The target is PdtorfG, from Pseudomonadota, and its sequence may cover just one domain: MALLIKRQALGQVLAQARRDHPLETCGIVASSLEAQLATRVIPMRNQAASQTFFRLDSQEQFQVFRSLDDRNEFQRVIYHSHTASEAYPSREDIEYAGYPEAHHLIVSTWENAREPARCFRILRGKVIEESISIVE

The starting design is a 71-residue minibinder: SLEAELERVSERIESLYRRASYNARLTAQTDGGDPNSPGYQAAEAEFYRLLGLAEEAFEERFRVQEAIDRQ

The site on the target includes a helical stretch where Phe62 and Phe65 lie beside the charged Arg66 and Asp69, a helix and loop running from Arg91 to Pro100, and a loop bearing Arg124. The binder faces it with two helices. All structures and effects described here come from computational prediction rather than measurement. Each variant is compared with the parent, meaning the best design so far.

Q: True or false: Phe47Leu, in binder helix 2, is predicted to outperform the parent in binding.

A: False, it is predicted to underperform, and the parent stays. Binder Phe47 rests against target Gln61 and Phe62. The variant cannot be placed reliably on the target, so its contacts are unknown, but leucine may be a poor substitute for a broad ring beside an aromatic partner.

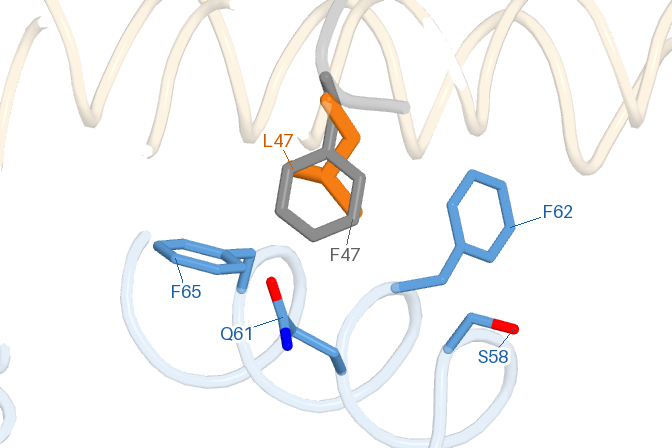
Phe47Leu is shown with target Ser58, Gln61, Phe62 and Phe65, with the old side chain gray, the new one orange and target residues blue. These views use one predicted model apiece and draw its polar contacts as dashes; the text follows the consensus of the predictions, so the two can differ.

Q: Is Leu51Met, in helix 2, predicted to be the better binder?

A: Yes, predicted better, and it becomes the parent. Leucine lies against target Ser58, whereas the more flexible methionine only grazes Ser58 and Gln61. Binder Phe58 gains contact with target Gly98, and binder Arg61 hydrogen-bonds to the backbone of target Ala97, while binder Arg25 lets go of target Phe65, Glu73 and Gln75. The benefit may come from this resettling.

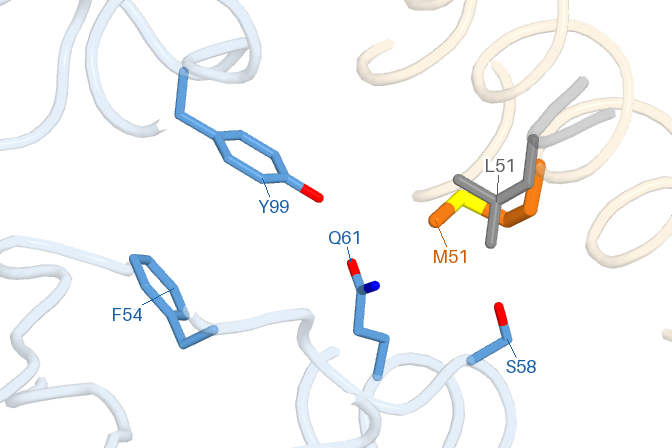
Leu51Met is shown with target Ser58 and Gln61.

Q: True or false: Glu7Asn, in helix 1, changes predicted binding very little.

A: True, so the parent stays. Glutamate forms a salt bridge with target Arg124, which asparagine hardly reaches. Binder Glu11 and Glu14 also pair with that arginine, perhaps making this bridge dispensable.

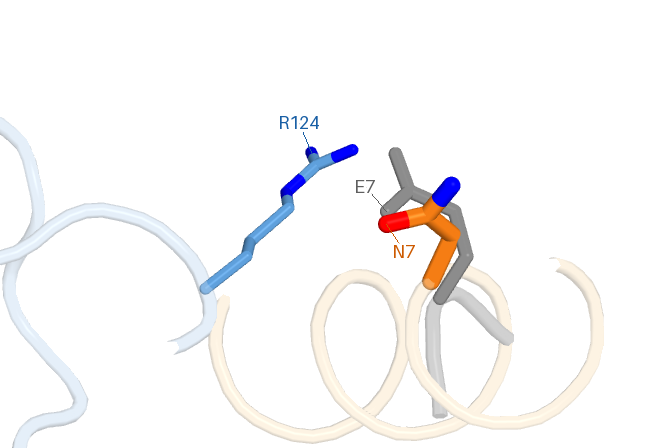
Glu7Asn is shown with target Arg124.

Q: True or false: Tyr17Phe in helix 1, together with Glu44Val in helix 2, is expected to beat the parent.

A: False, weaker binding is expected, and neither is kept. In the parent, Tyr17 meets target Gly98 and Tyr99, and Glu44 meets target Phe62. One change removes a hydroxyl, and the other puts a short, branched hydrocarbon in place of an acid. The variant has no dependable modelled arrangement, and either change could be responsible.

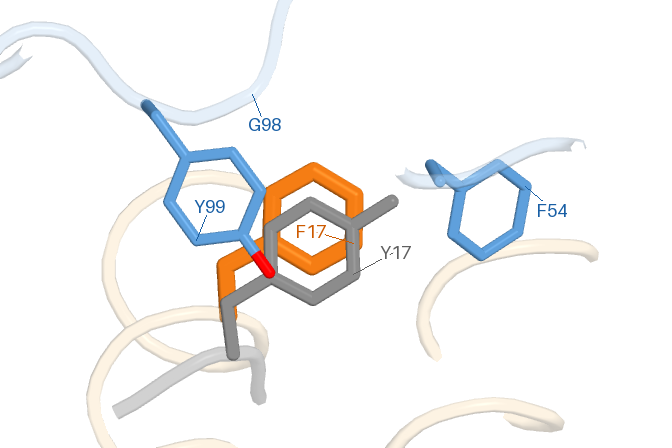
Tyr17Phe is shown with target Phe54, Gly98 and Tyr99.

Q: Are Glu11Trp and Arg25Leu, both in helix 1, predicted to make a better binder?

A: No, predicted far worse, and both are dropped. Binder Glu11 forms a salt bridge with target Arg124, as binder Arg25 does with target Asp69. Uncharged replacements cannot make those bridges, a plausible cause, though the variant's placement is uncertain and the two effects cannot be separated.

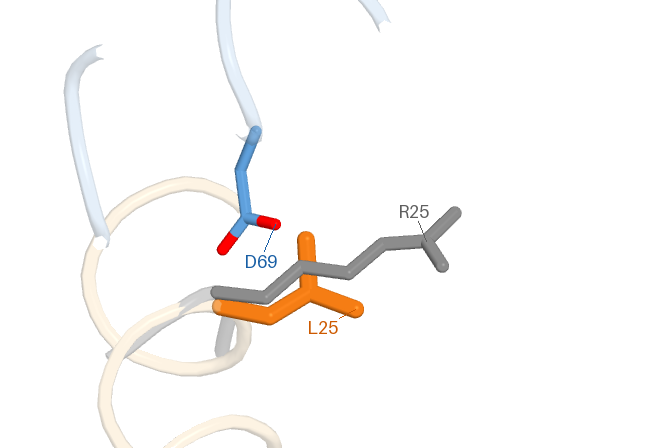
Arg25Leu is shown with target Asp69.

Q: True or false: Glu44Arg, in helix 2, leaves predicted binding much as it is.

A: False, predicted binding deteriorates, and Glu44 stays. The glutamate lies against target Phe62, while the arginine variant yields no trustworthy complex. Both this variant and the one containing valine remove the negative charge, which may matter near target Arg66, but the contacts do not establish that.

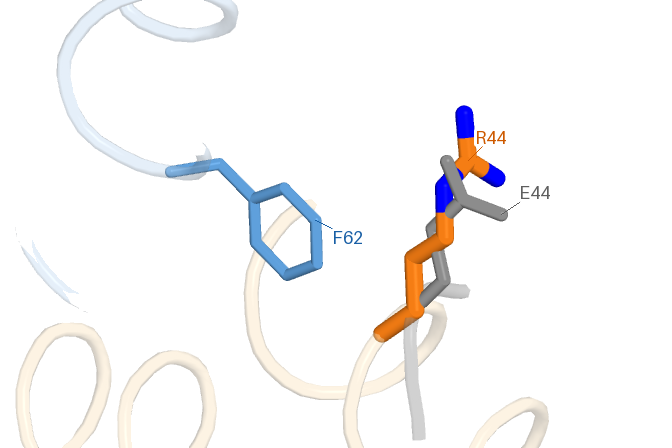
Glu44Arg is shown with target Phe62.

Q: True or false: Phe62Trp, in the binder's own helix 2, is predicted to outperform the parent.

A: False, the prediction is roughly a tie, and the parent stays. The binder's phenylalanine touches target Glu95, and tryptophan also spreads over target Arg91, Glu92 and Tyr96. Covering more of this largely charged surface seems to bring little.

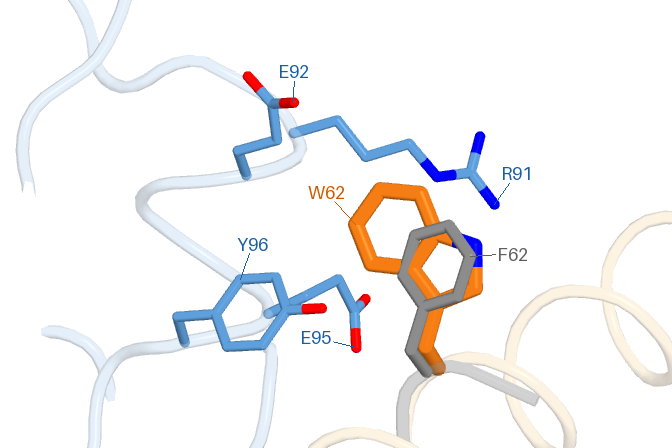
Binder Phe62Trp is shown with target Arg91, Glu92, Glu95 and Tyr96.

Q: Is Ser21Glu, in helix 1, predicted to be the better binder?

A: Yes, predicted far better, and it becomes the parent. Both side chains contact target Phe65. Nearby, binder Arg25 gains contact with target Leu68 and a hydrogen bond to the backbone of target Glu73, and the backbone of binder Thr27 bonds to target Arg66. Binder Phe58 and Gln65 lose touch with target Gly98 and Glu95, respectively. The longer glutamate may seat helix 1 better, perhaps also steadying Arg25 a turn away.

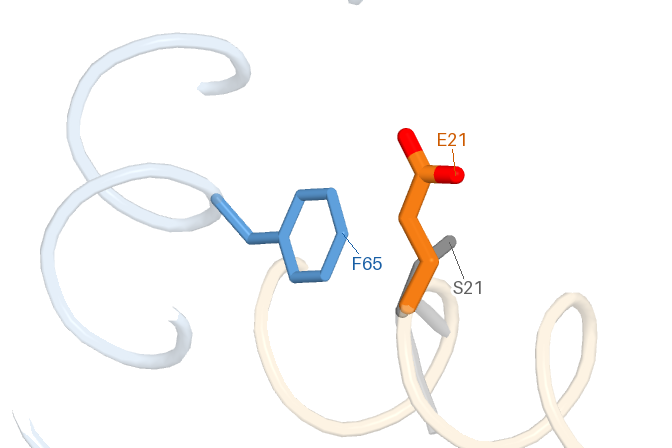
Ser21Glu is shown with target Phe65.

Q: True or false: Arg25Trp, in helix 1, makes little difference to computed binding.

A: False, computed binding deteriorates sharply, so Arg25 stays. Tryptophan still touches target Asp69 but gives up the salt bridge to it, along with arginine's hold on target Leu68 and the Glu73 backbone. Binder Gln29 also loses its hydrogen bond to target Asp69. This patch appears to need a flexible, positively charged hydrogen-bond donor.

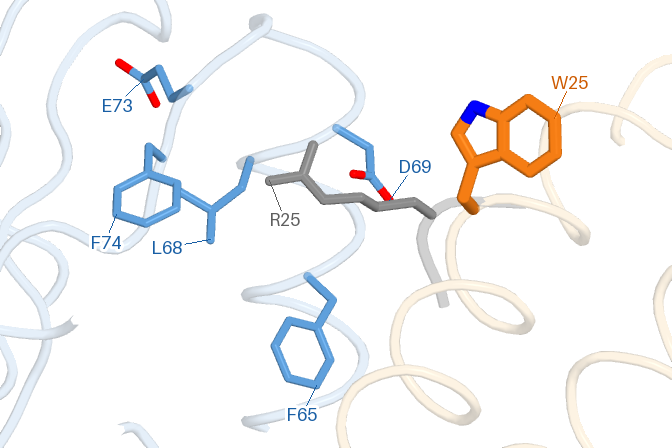
Arg25Trp is shown with target Leu68, Asp69 and Glu73.

Q: True or false: Ala24Thr, in helix 1, is expected to bind better than the parent.

A: False, it is expected to bind far worse and is set aside. Alanine sits against target Phe62 and Phe65. Threonine keeps these contacts and adds a hydrogen bond to target Asp69, but binder Glu21 loses its packing with target Phe65, as does binder Arg25 with target Leu68 and Asp69. A branched side chain probably crowds this tight spot.

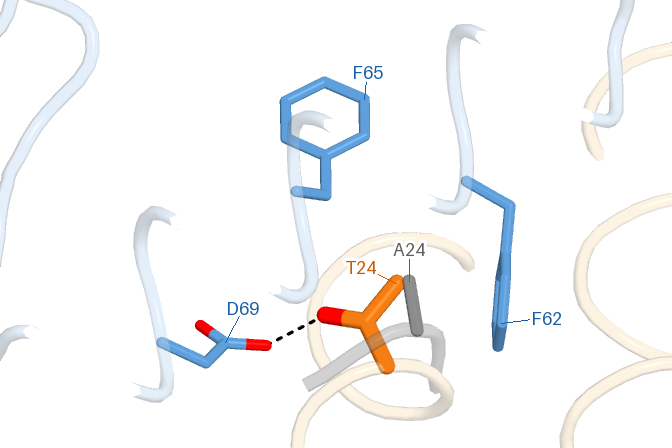
Ala24Thr is shown with target Phe62, Phe65 and Asp69.

Q: Does Glu55Gln, in helix 2, give a better predicted binder?

A: No, predicted worse, and the parent stays. Glutamate only brushes target Arg55, whereas glutamine meets target Phe74 with the binder in a different pose. The negative charge may help orient the binder, though so faint a contact is thin evidence.

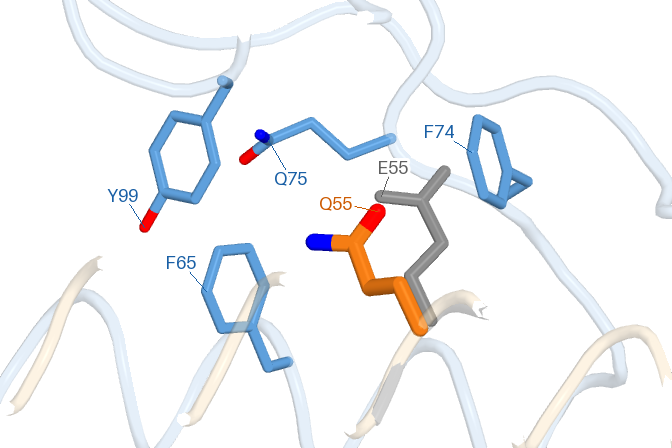
Glu55Gln is shown with target Phe65, Phe74, Gln75 and Tyr99, with the old binder laid onto the new pose.

Q: True or false: Ala24Tyr, in helix 1, changes predicted binding very little.

A: False, predicted binding falls steeply, and Ala24 stays. Beyond alanine's contacts with target Phe62 and Phe65, tyrosine reaches target Arg66 and Asp69, hydrogen-bonding to Asp69 and the nearby backbone. Helix 2 gains salt bridges, but binder Ser10 and Glu11 lose packing with target Arg124, and binder Glu14 with target Pro100. As with threonine, extra bulk seems to gain local contacts at the expense of the wider fit.

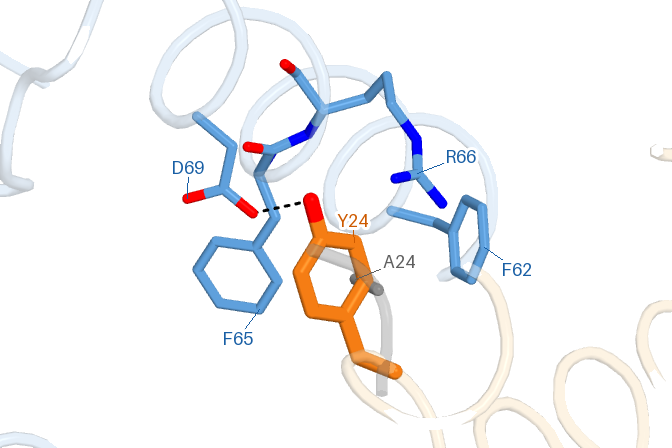
Ala24Tyr is shown with target Phe62, Phe65, Arg66 and Asp69.

Q: True or false: Tyr48Glu, in helix 2, is predicted to outperform the parent.

A: False, it is predicted to underperform and is not kept. Tyrosine covers target Ser58 and Gln59, while glutamate hydrogen-bonds to Ser58 and the Gln59 backbone. Binder Asp31 gains a salt bridge to target Arg66, but binder Ala24 and Thr27 part from target Phe65 and Phe62, respectively. The new polar bonds apparently do not repay the lost packing.

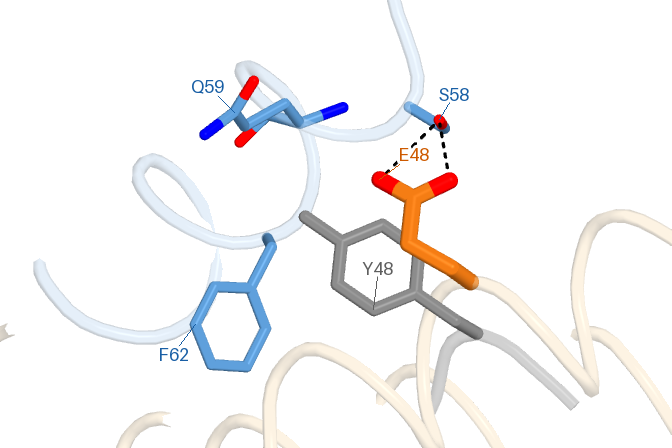
Tyr48Glu is shown with target Ser58, Gln59 and Phe62.

Q: Is Glu21Trp, in helix 1, predicted to be the better binder?

A: No, predicted far worse, so Glu21 stays. Tryptophan retains contact with target Phe65 and extends to Gln75 and Tyr99. However, binder Arg25 and Thr27 lose the very interactions that arrive with Ser21Glu. Across serine, glutamate and tryptophan, this position seems to matter through its effect on those neighbours.

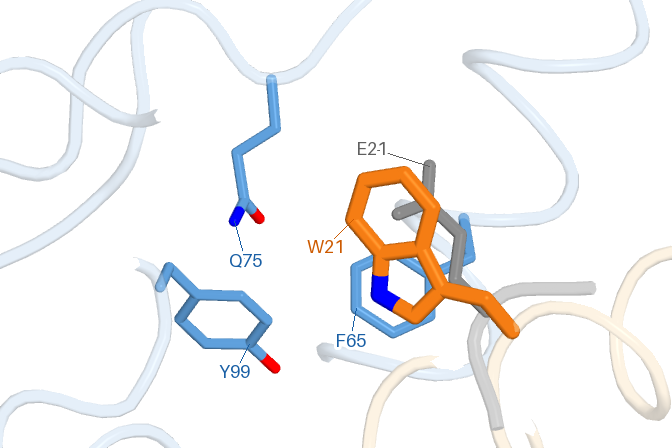
Glu21Trp is shown with target Phe65, Gln75 and Tyr99.

Q: True or false: Ala28Lys in helix 1, together with Glu55Trp in helix 2, hardly alters modelled binding.

A: False, modelled binding weakens, and neither is kept. Alanine touches target Asp69, whereas lysine forms a salt bridge with target Asp70 but approaches the positive Arg66. Tryptophan replaces a glancing contact with target Arg55 by packing against Phe53, Arg55 and Tyr96. Binder Thr27 and Gln29 lose hydrogen bonds to the target. Charge repulsion, those lost bonds or the removal of Glu55 could each contribute.

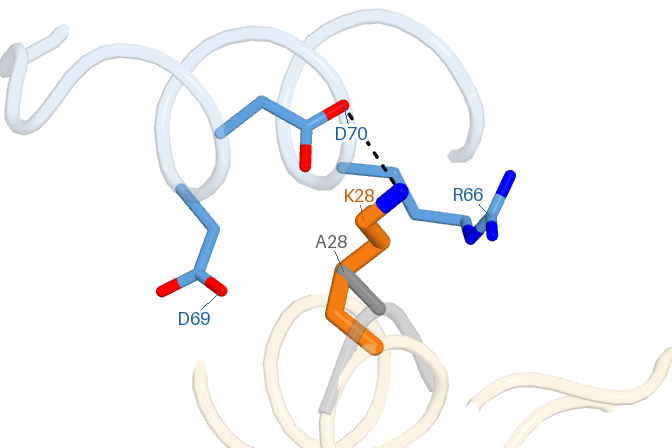
Ala28Lys is shown with target Arg66, Asp69 and Asp70.

Q: True or false: Tyr17Leu with Gln29Arg, both in helix 1, is expected to beat the parent.

A: True, better binding is expected, and both are carried forward. Leucine preserves tyrosine's contacts with target Gly98 and Tyr99, and arginine turns glutamine's hydrogen bond with target Asp69 into a salt bridge. Binder Phe58 also regains target Gly98. The added charge pairing is a plausible reason, but neither change is tested alone.

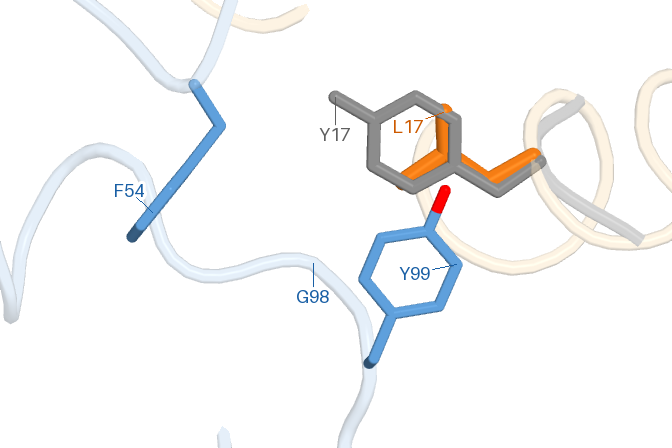
Tyr17Leu is shown with target Phe54, Gly98 and Tyr99.

The best design overall carries Tyr17Leu, Ser21Glu, Gln29Arg and Leu51Met. Its interface is modelled with confidence, and it is predicted to bind far better than the start: SLEAELERVSERIESLLRRAEYNARLTARTDGGDPNSPGYQAAEAEFYRLMGLAEEAFEERFRVQEAIDRQ

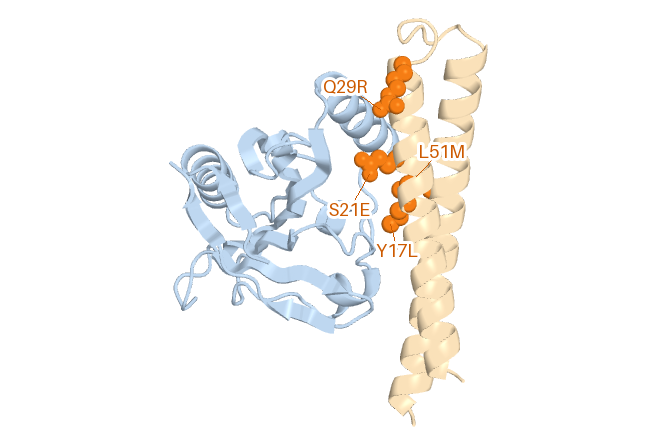
The final complex is shown with the target pale blue, the binder pale orange and the side chains that differ from the start as orange spheres.

Against this target, the predictions favor a close fit over target Phe62 and Phe65, with a small alanine at binder position 24, glutamate at 21 and an aromatic ring at 47. They favor positive charge facing target Asp69, most clearly binder Arg25, with Arg29 supported only in combination with Leu17. Along binder helix 2 they prefer Glu44, Tyr48, Met51 and Glu55 to the alternatives tried, while binder Phe58 and Arg61 hold the target stretch from Glu95 to Gly98. Acidic side chains on helix 1 meet target Arg124, though binder Glu7 appears replaceable.

The predictions argue against extra bulk at binder position 24, tryptophan at 21 or 25, and removing the acid at 44 or 55. They give little reason to add contacts at one position when its neighbours lose their fit as a result.